The target is a gamma-glutamylcyclotransferase family protein from Halomonadaceae.

Target sequence: MPHLLFVYGTLKRGFANHAGYLGEAEFLDLAVTCEPFPLVLNGPRFSPVLVDAQGKGLKVQGELYRVDAPTLDELDRLERVNERDGYRRRRLAIADPSGQVRAAWSYLKPPSWVEDVRSEPMAVYDDDRYRPRPDA

Starting binder sequence: SEEEIAELQRERDIVDAFLDMLERAQRRDPGDPEIARRLRAARRVFEAISQRLYELAGIEYDRRP

Folding the sequences together gives this model.
Amino acid sequence: MPHLLFVYGTLKRGFANHAGYLGEAEFLDLAVTCEPFPLVLNGPRFSPVLVDAQGKGLKVQGELYRVDAPTLDELDRLERVNERDGYRRRRLAIADPSGQVRAAWSYLKPPSWVEDVRSEPMAVYDDDRYRPRPDA
Amino acid sequence: SEEEIAELQRERDIVDAFLDMLERAQRRDPGDPEIARRLRAARRVFEAISQRLYELAGIEYDRRP
């Protein structure tokens, strides 16, 4: 069964993790969250993080993809799902350009997992300071 | 009604986000006719919602740059 995925950060086209994880996935269109969420740069590597605090921040701009289950499994590993230094995956209400609202997976951090915020809340991630882990 | 106004404001905010995204895409690819077509369509929707809000509540809105 195919899944819908909303991406807002380094998985977007032209960003560090896109080609390796979504290069073969079906891009559907531009998309925006129906509700506001804080999108911030987090930590010394300036990682884009969507904070699971619905109703705060701004409506977040991003991209909508169709992915299969193996791709979701790879993404869960990338995002270290359920680890304190990772993300949780949840469904969000996402609007597409036709005005259709879709439920799509996205990766968020609980507010208590976000300690070192290095930006104001943003509507769009377009920062170039992101750095992978030094000792990967 | 207040519910209708709130719904229209939410819809307009969403269309505004798409305008921002499409304007950014147009700057990257200024000659793309599909981007231009989508921008014209989205602008018309934005203006229609804005006109309706004005009629219902006197709410005025300038499209942010």
């Amino acid at each position: 069964m195919p899944h819908l995925l909303f991406v807002y950060g380094t998985l977007k086209r032209g960003f560090a993790n896109h080609a390796g994880y979504l290069g073969e996935a079906e891009f559907l269109d531009l998309a925006v969250t129906c509700e506001p969420f804080p999108l911030v740069l987090n930590g010394p590597r300036f990682s884009p993080v969507l904070v699971d605090a619905q109703g705060k921040g701004l409506k977040v701009q991003g991209e909508l993809y169709r992915v299969d289950a193996p791709t979701l499994d790879e993404l869960d590993r990338l995002e270290r799902v359920n680890e304190r230094d990772g993300y949780r995956r949840r469904r969000l209400a996402i609007a597409d350009p036709s005005g259709q609202v879709r439920a799509a997976w996205s990766y968020l951090k609980p507010p208590s997992w976000v300690e070192d915020v290095r930006s104001e809340p943003m509507a769009v991630y377009d920062d170039d300071r992101y750095r992978p882990r030094p000792d990967a | 009604s207040e519910e209708e106004i709130a719904e229209l404001q939410r819809e307009r905010d969403i269309v505004d986000a798409f305008l921002d995204m499409l304007e950014r895409a147009q700057r990257r690819d200024p000659g793309d006719p599909e981007i231009a077509r989508r921008l014209r369509a989205a602008r018309r929707v934005f203006e229609a919602i804005s006109q309706r809000l004005y009629e219902l509540a006197g709410i005025e809105y300038d499209r942010r740059p």

All structures and binding effects described here are computed predictions, and none has been measured.

R24K is predicted to leave the binder weaker than the starting design. R24, on the binder's first helix, hydrogen-bonds to target Q61 and rests against target V124. The lysine variant has no reliable modelled pose, so its contacts are unknown. Lysine keeps the positive charge, which suggests that arginine's reach or its flat, hydrogen-bonding guanidinium group is what matters here.

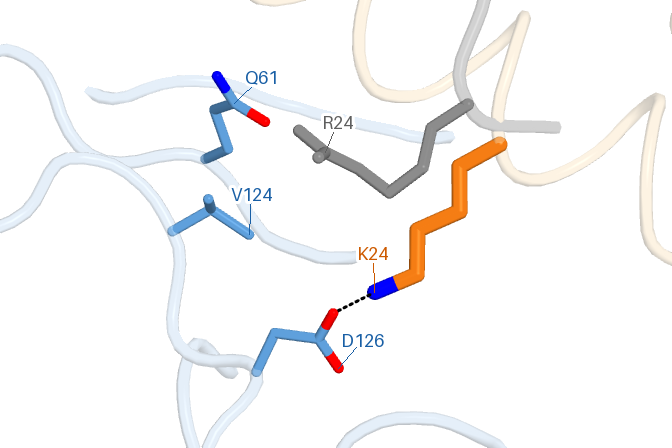
R24K beside target Q61, V124 and D126, with the old side chain in gray, the new one in orange and target residues in blue. Dashes in these pictures mark polar contacts in a single prediction; a bond that most other predictions lack is treated as absent in the text.

The M21V variant is expected to lose affinity for the target. Binder M21, also on the first helix, lies against L30 and Q61 in the target's strands. No dependable placement emerges with valine. It is hydrophobic too, but short and branched at the beta carbon, so it may follow this surface less well than flexible methionine.

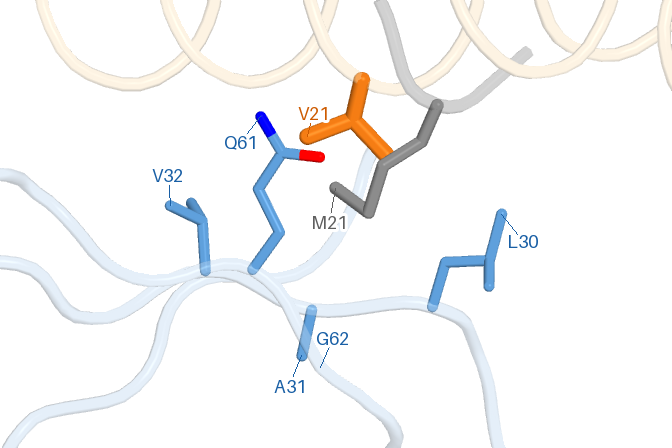
M21V with target L30, A31, V32, Q61 and G62.

The R38H variant binds the target worse, according to the prediction. From the binder's second helix, R38 forms a salt bridge with target D29. Histidine is shorter and mostly uncharged at neutral pH, so it would probably replace that pairing poorly, although the variant's position on the target is uncertain.

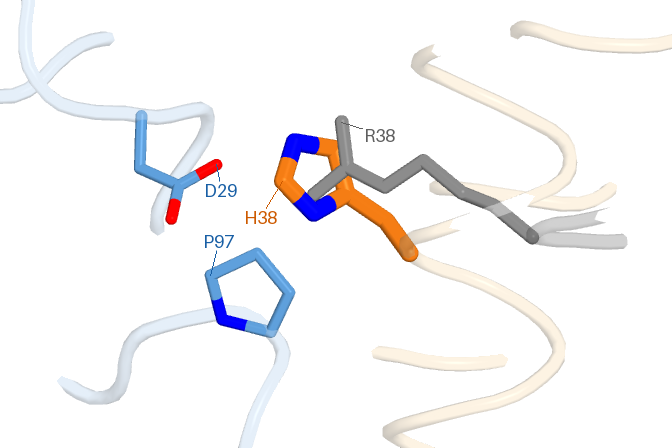
R38H with target D29 and P97.

D13R makes for a weaker binder in the calculation. Binder D13, on the first helix, sits against K59 in a target loop. The variant's contacts cannot be read reliably, but a plausible cause is that arginine brings a positive charge next to the lysine, where there was a negative one.

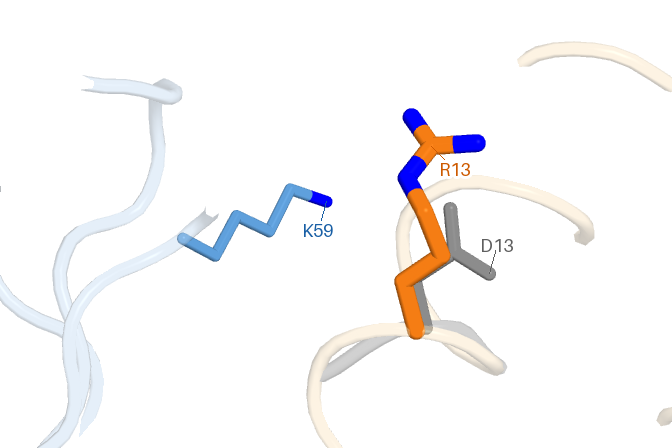
D13R near target K59, with the variant laid onto the earlier design's pose.

The R24V variant is predicted to lose affinity. Valine's side chain cannot reproduce the arginine's hydrogen bond to target Q61, and it has much less reach toward target V124. The complex is unresolved, but the result suggests that a small hydrophobic group is no substitute for the long polar one.

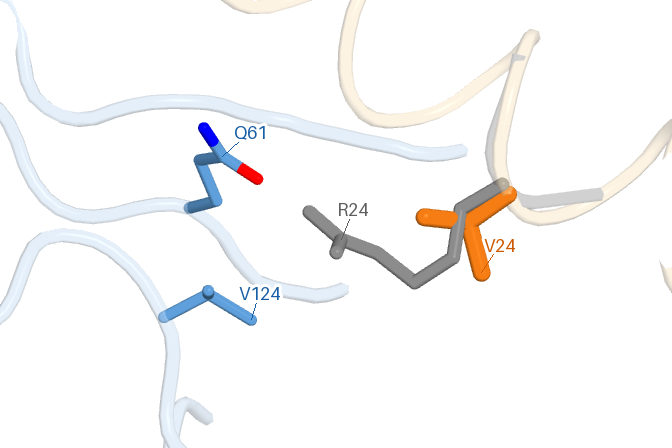
R24V near target Q61 and V124, with the variant laid onto the earlier design's pose.

The V45R variant is predicted to bind better than the starting design. Position 45 is on the binder's second helix, and neither valine nor arginine holds a steady contact with the target, so the contacts do not explain the gain. Arginine does generally suit a helix better than valine, which may contribute. V45R is carried forward in the best design so far.

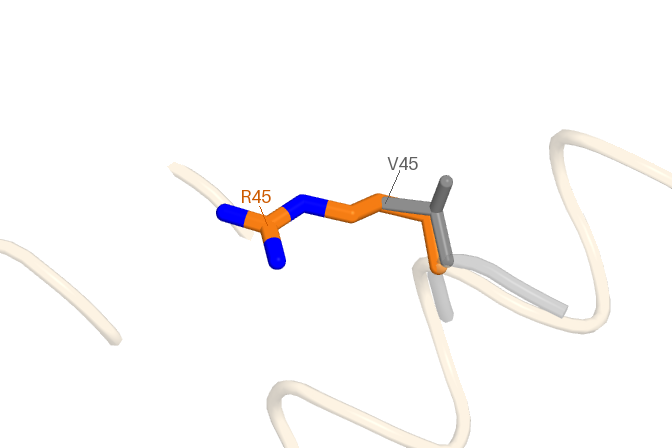
V45R, with no target residue close enough to be drawn.

A17G leaves the binder with lower predicted affinity than the best design so far. The methyl group of binder A17, on the first helix, meets target V32. Glycine removes that group and makes the backbone more flexible. Either effect could be responsible, and without a trustworthy pose they cannot be told apart.

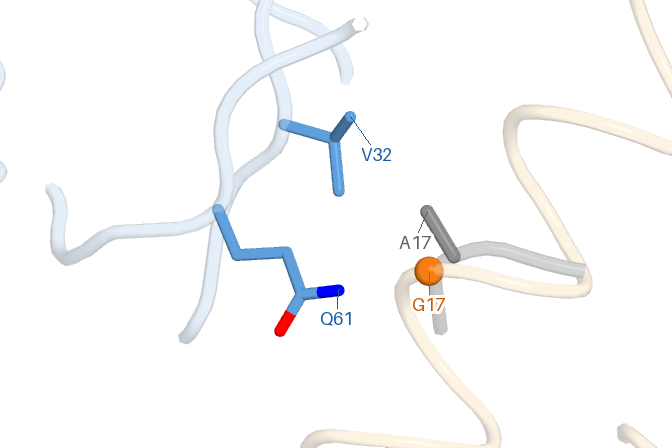
A17G with target V32 and Q61.

The R24G variant is computed to lose affinity. Where the binder's arginine engages target Q61 and V124, glycine makes no lasting contact. Lysine, valine and glycine all fall short here, consistent with a site that uses both the length and the polar tip of arginine.

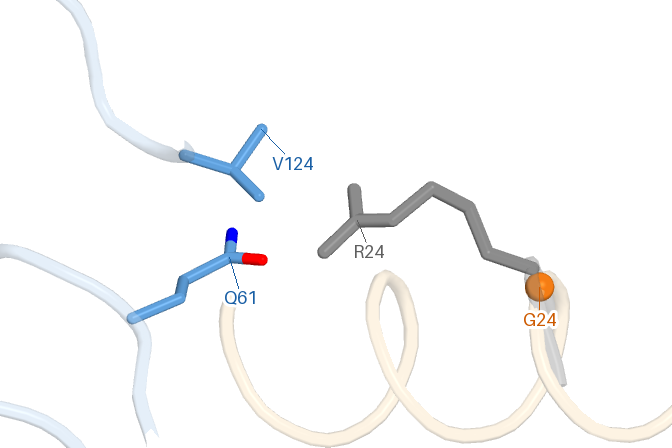
R24G with target Q61 and V124.

The M21K variant binds far worse in the prediction. Lysine is long and flexible like methionine, but it brings a charge to the spot that covers target L30 and Q61. The variant finds no convincing pose. The cost of stripping water from a charged group beside a leucine is a likely reason.

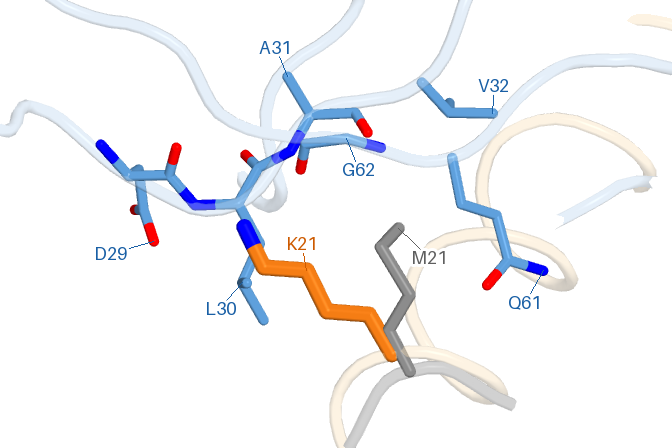
M21K near target D29, L30, A31, V32, Q61 and G62, with the variant laid onto the earlier design's pose.

D20G is expected to leave the binder weaker. Binder D20 hydrogen-bonds to target Q61 in the starting design, but only grazes it in the best design so far. The variant cannot be placed with confidence. With so little direct contact at stake, the loss may come from glycine loosening the first helix.

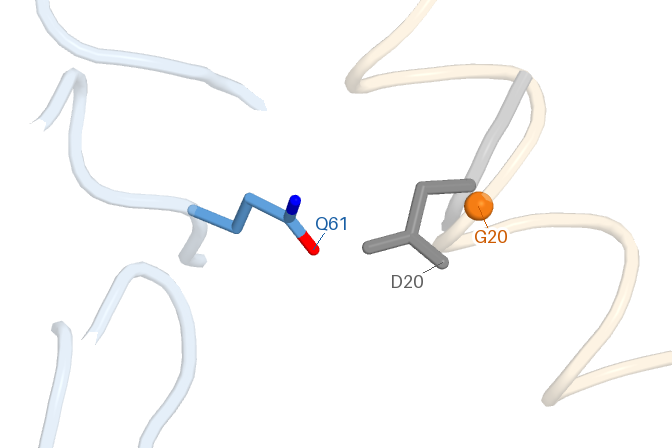
D20G with target Q61.

The F18Y variant is predicted to lose a great deal of affinity. Binder F18, on the first helix, nestles among target L30, A31, V32, A95, D96 and P97, a largely nonpolar patch. Tyrosine adds only a hydroxyl, yet no reliable complex results. The site may lack either room or a hydrogen-bond partner for that group.

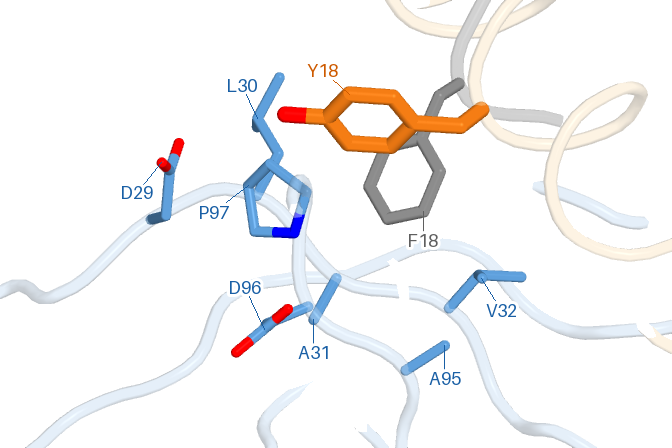
F18Y with target D29, L30, A31, V32, A95, D96 and P97.

The A17L variant is modelled as binding far worse. Leucine puts a much larger side chain where the binder's alanine touches target V32, and the binding geometry becomes uncertain. Read alongside A17G, this suggests a close approach in which a methyl group is useful and extra bulk holds the helix away.

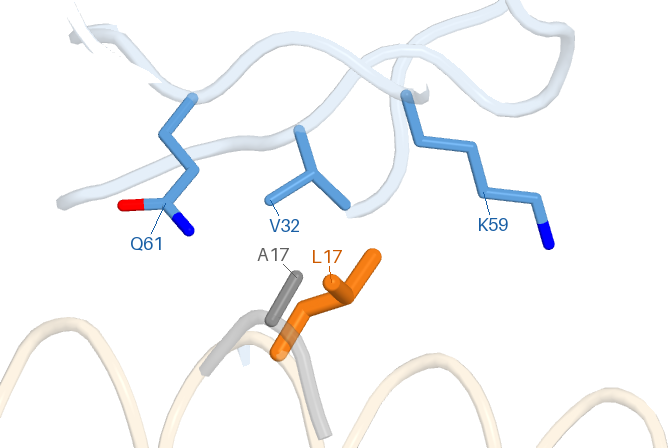
A17L with target V32, K59 and Q61.

E11A leaves an about equally good binder, by prediction. Neither glutamate nor alanine at this first-helix position touches the target consistently, which fits the lack of effect. The change is not kept.

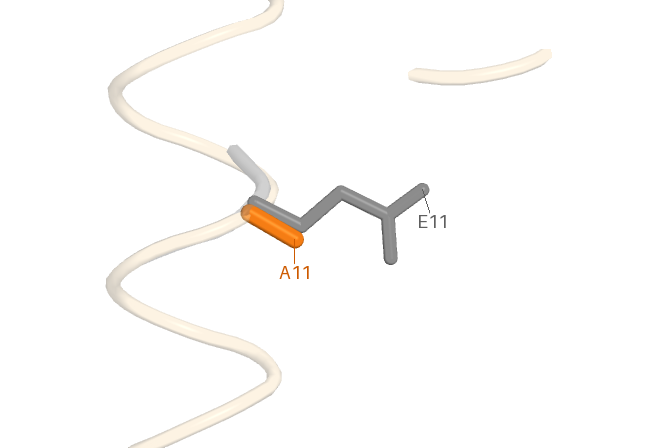
E11A, with no target residue close enough to be drawn.

The A42Q variant is expected to gain affinity. On the binder's second helix, A42 has no steady contact, whereas the longer glutamine hydrogen-bonds to the backbone of target P97. Binder R45 now forms a hydrogen bond to that backbone as well. Proline has no backbone NH to donate, but its carbonyl is an acceptor, which suits both glutamine and arginine. The gain may therefore come from the new side chain together with its neighbour a helical turn away. The best design so far becomes A42Q+V45R.

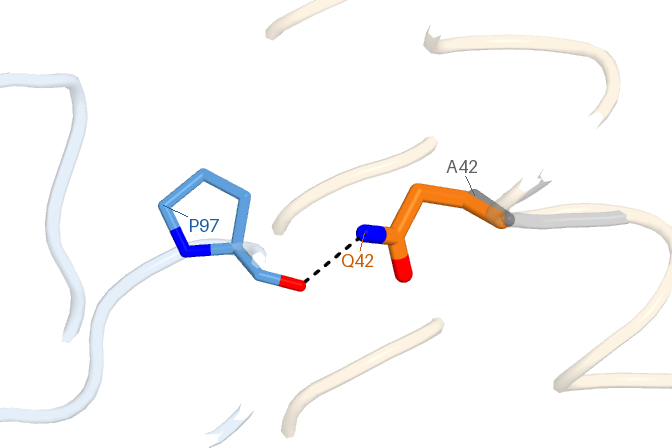
A42Q with target P97.

The Q42W variant is predicted to bind far worse than that design. Tryptophan lies against target P97 but gives up the hydrogen bond to its backbone. Elsewhere, binder R10 loses its backbone hydrogen bond to target K59, and binder F18 loses contact with target A95. The bulky ring seems to shift the binder, so a change on the second helix costs contacts on the first.

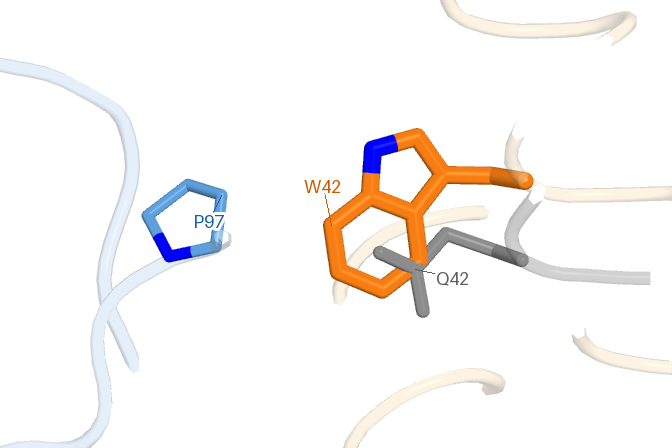
Q42W with target P97.

F18W leaves a much weaker binder in the calculation, with no well-defined pose. The larger indole would have to fit where phenylalanine sits, between target residues L30 to V32 and A95 to P97. As with tyrosine, the likely lesson is that this hollow has little space to spare.

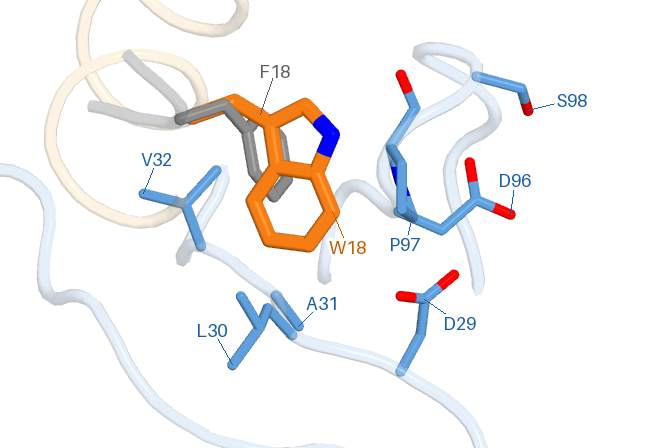
F18W with target D29, L30, A31, V32, D96, P97 and S98.

The F18Q variant is predicted to keep roughly the affinity of the best design so far. However, the binder adopts a different pose, in which Q18 makes no steady contact in place of phenylalanine's extensive packing. The contacts do not explain the tie, and it is no evidence that glutamine fits the same hollow. F18 stays.

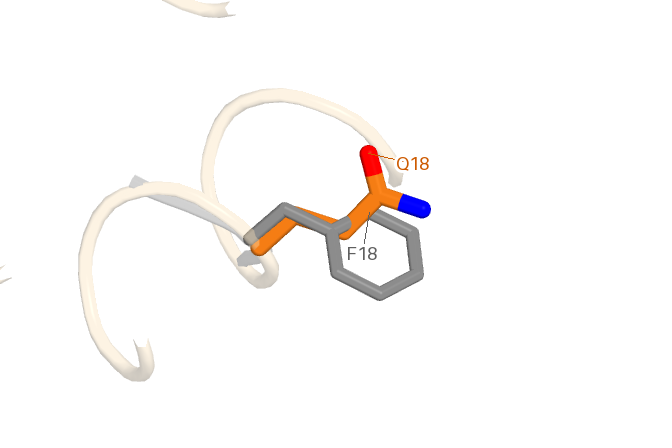
F18Q, with the old binder laid onto the new pose and no target residue close enough to be drawn.

The R10S variant binds better, as modelled. On the first helix, binder R10 has a backbone hydrogen bond with target K59. Serine retains it and adds a hydrogen bond to the same residue. Its small hydroxyl side chain appears well suited to this loop, and removing a positive charge near the lysine may also help. R10S joins A42Q+V45R in the best design so far.

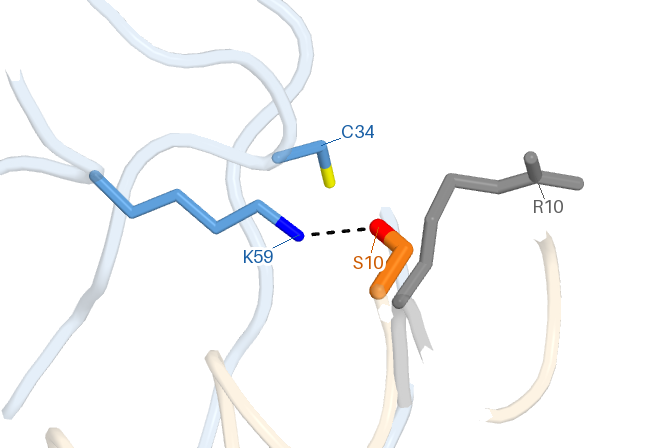
R10S with target C34 and K59.

M21V, made now on this design, is predicted to leave the binder far weaker. Valine still touches target L30 and Q61, as methionine does, but binder R38 no longer rests against target P97. The shorter, branched side chain may keep its partners only by altering how the binder sits. The change is unfavorable in both backgrounds, and M21 is retained.

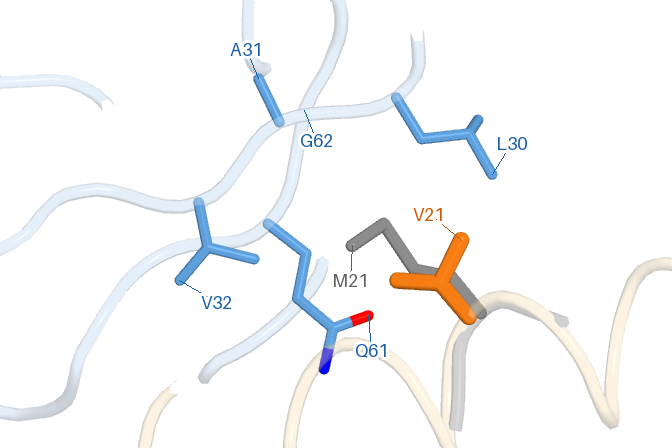
M21V with target L30, A31, V32, Q61 and G62.

The best design overall is R10S+A42Q+V45R. It is predicted to bind far better than the starting design, and its interface is modelled with confidence.

Final binder sequence: SEEEIAELQSERDIVDAFLDMLERAQRRDPGDPEIARRLRAQRRRFEAISQRLYELAGIEYDRRP

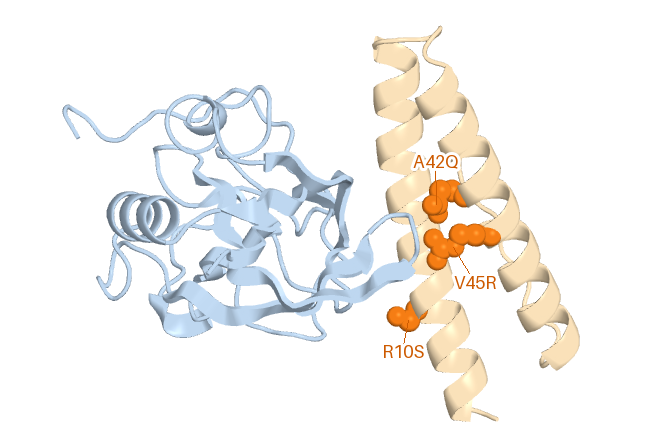
The whole final complex, with the target in pale blue, the binder in pale orange and the side chains that differ from the start as orange spheres.

For this target, the predictions favor a binder whose first helix lays closely fitted nonpolar side chains across the strands bearing target L30, V32, Q61 and A95. Binder I14, A17, F18, M21 and L22 form this core, although I14 and L22 are not varied here. In this pose, the preferred residues are alanine at 17, phenylalanine at 18 and methionine at 21: a small group, a plain aromatic ring and a flexible uncharged chain.

Around that core, the predictions favor polar groups matched to particular partners. Binder S10 and D13 suit target K59 better than arginine does at either position. Binder R24 reaches target Q61 and V124, while binder R38 pairs with target D29. Hydrogen-bond donors at binder positions 42 and 45, here glutamine and arginine, tie the second helix to the backbone of target P97.

The largest predicted losses come from added bulk at binder positions 17 and 18, tryptophan at 42, and lysine or valine at 21. The predictions also argue against glycine along the contact face of the first helix, positive charge beside target K59, and shorter replacements for binder R24 and R38.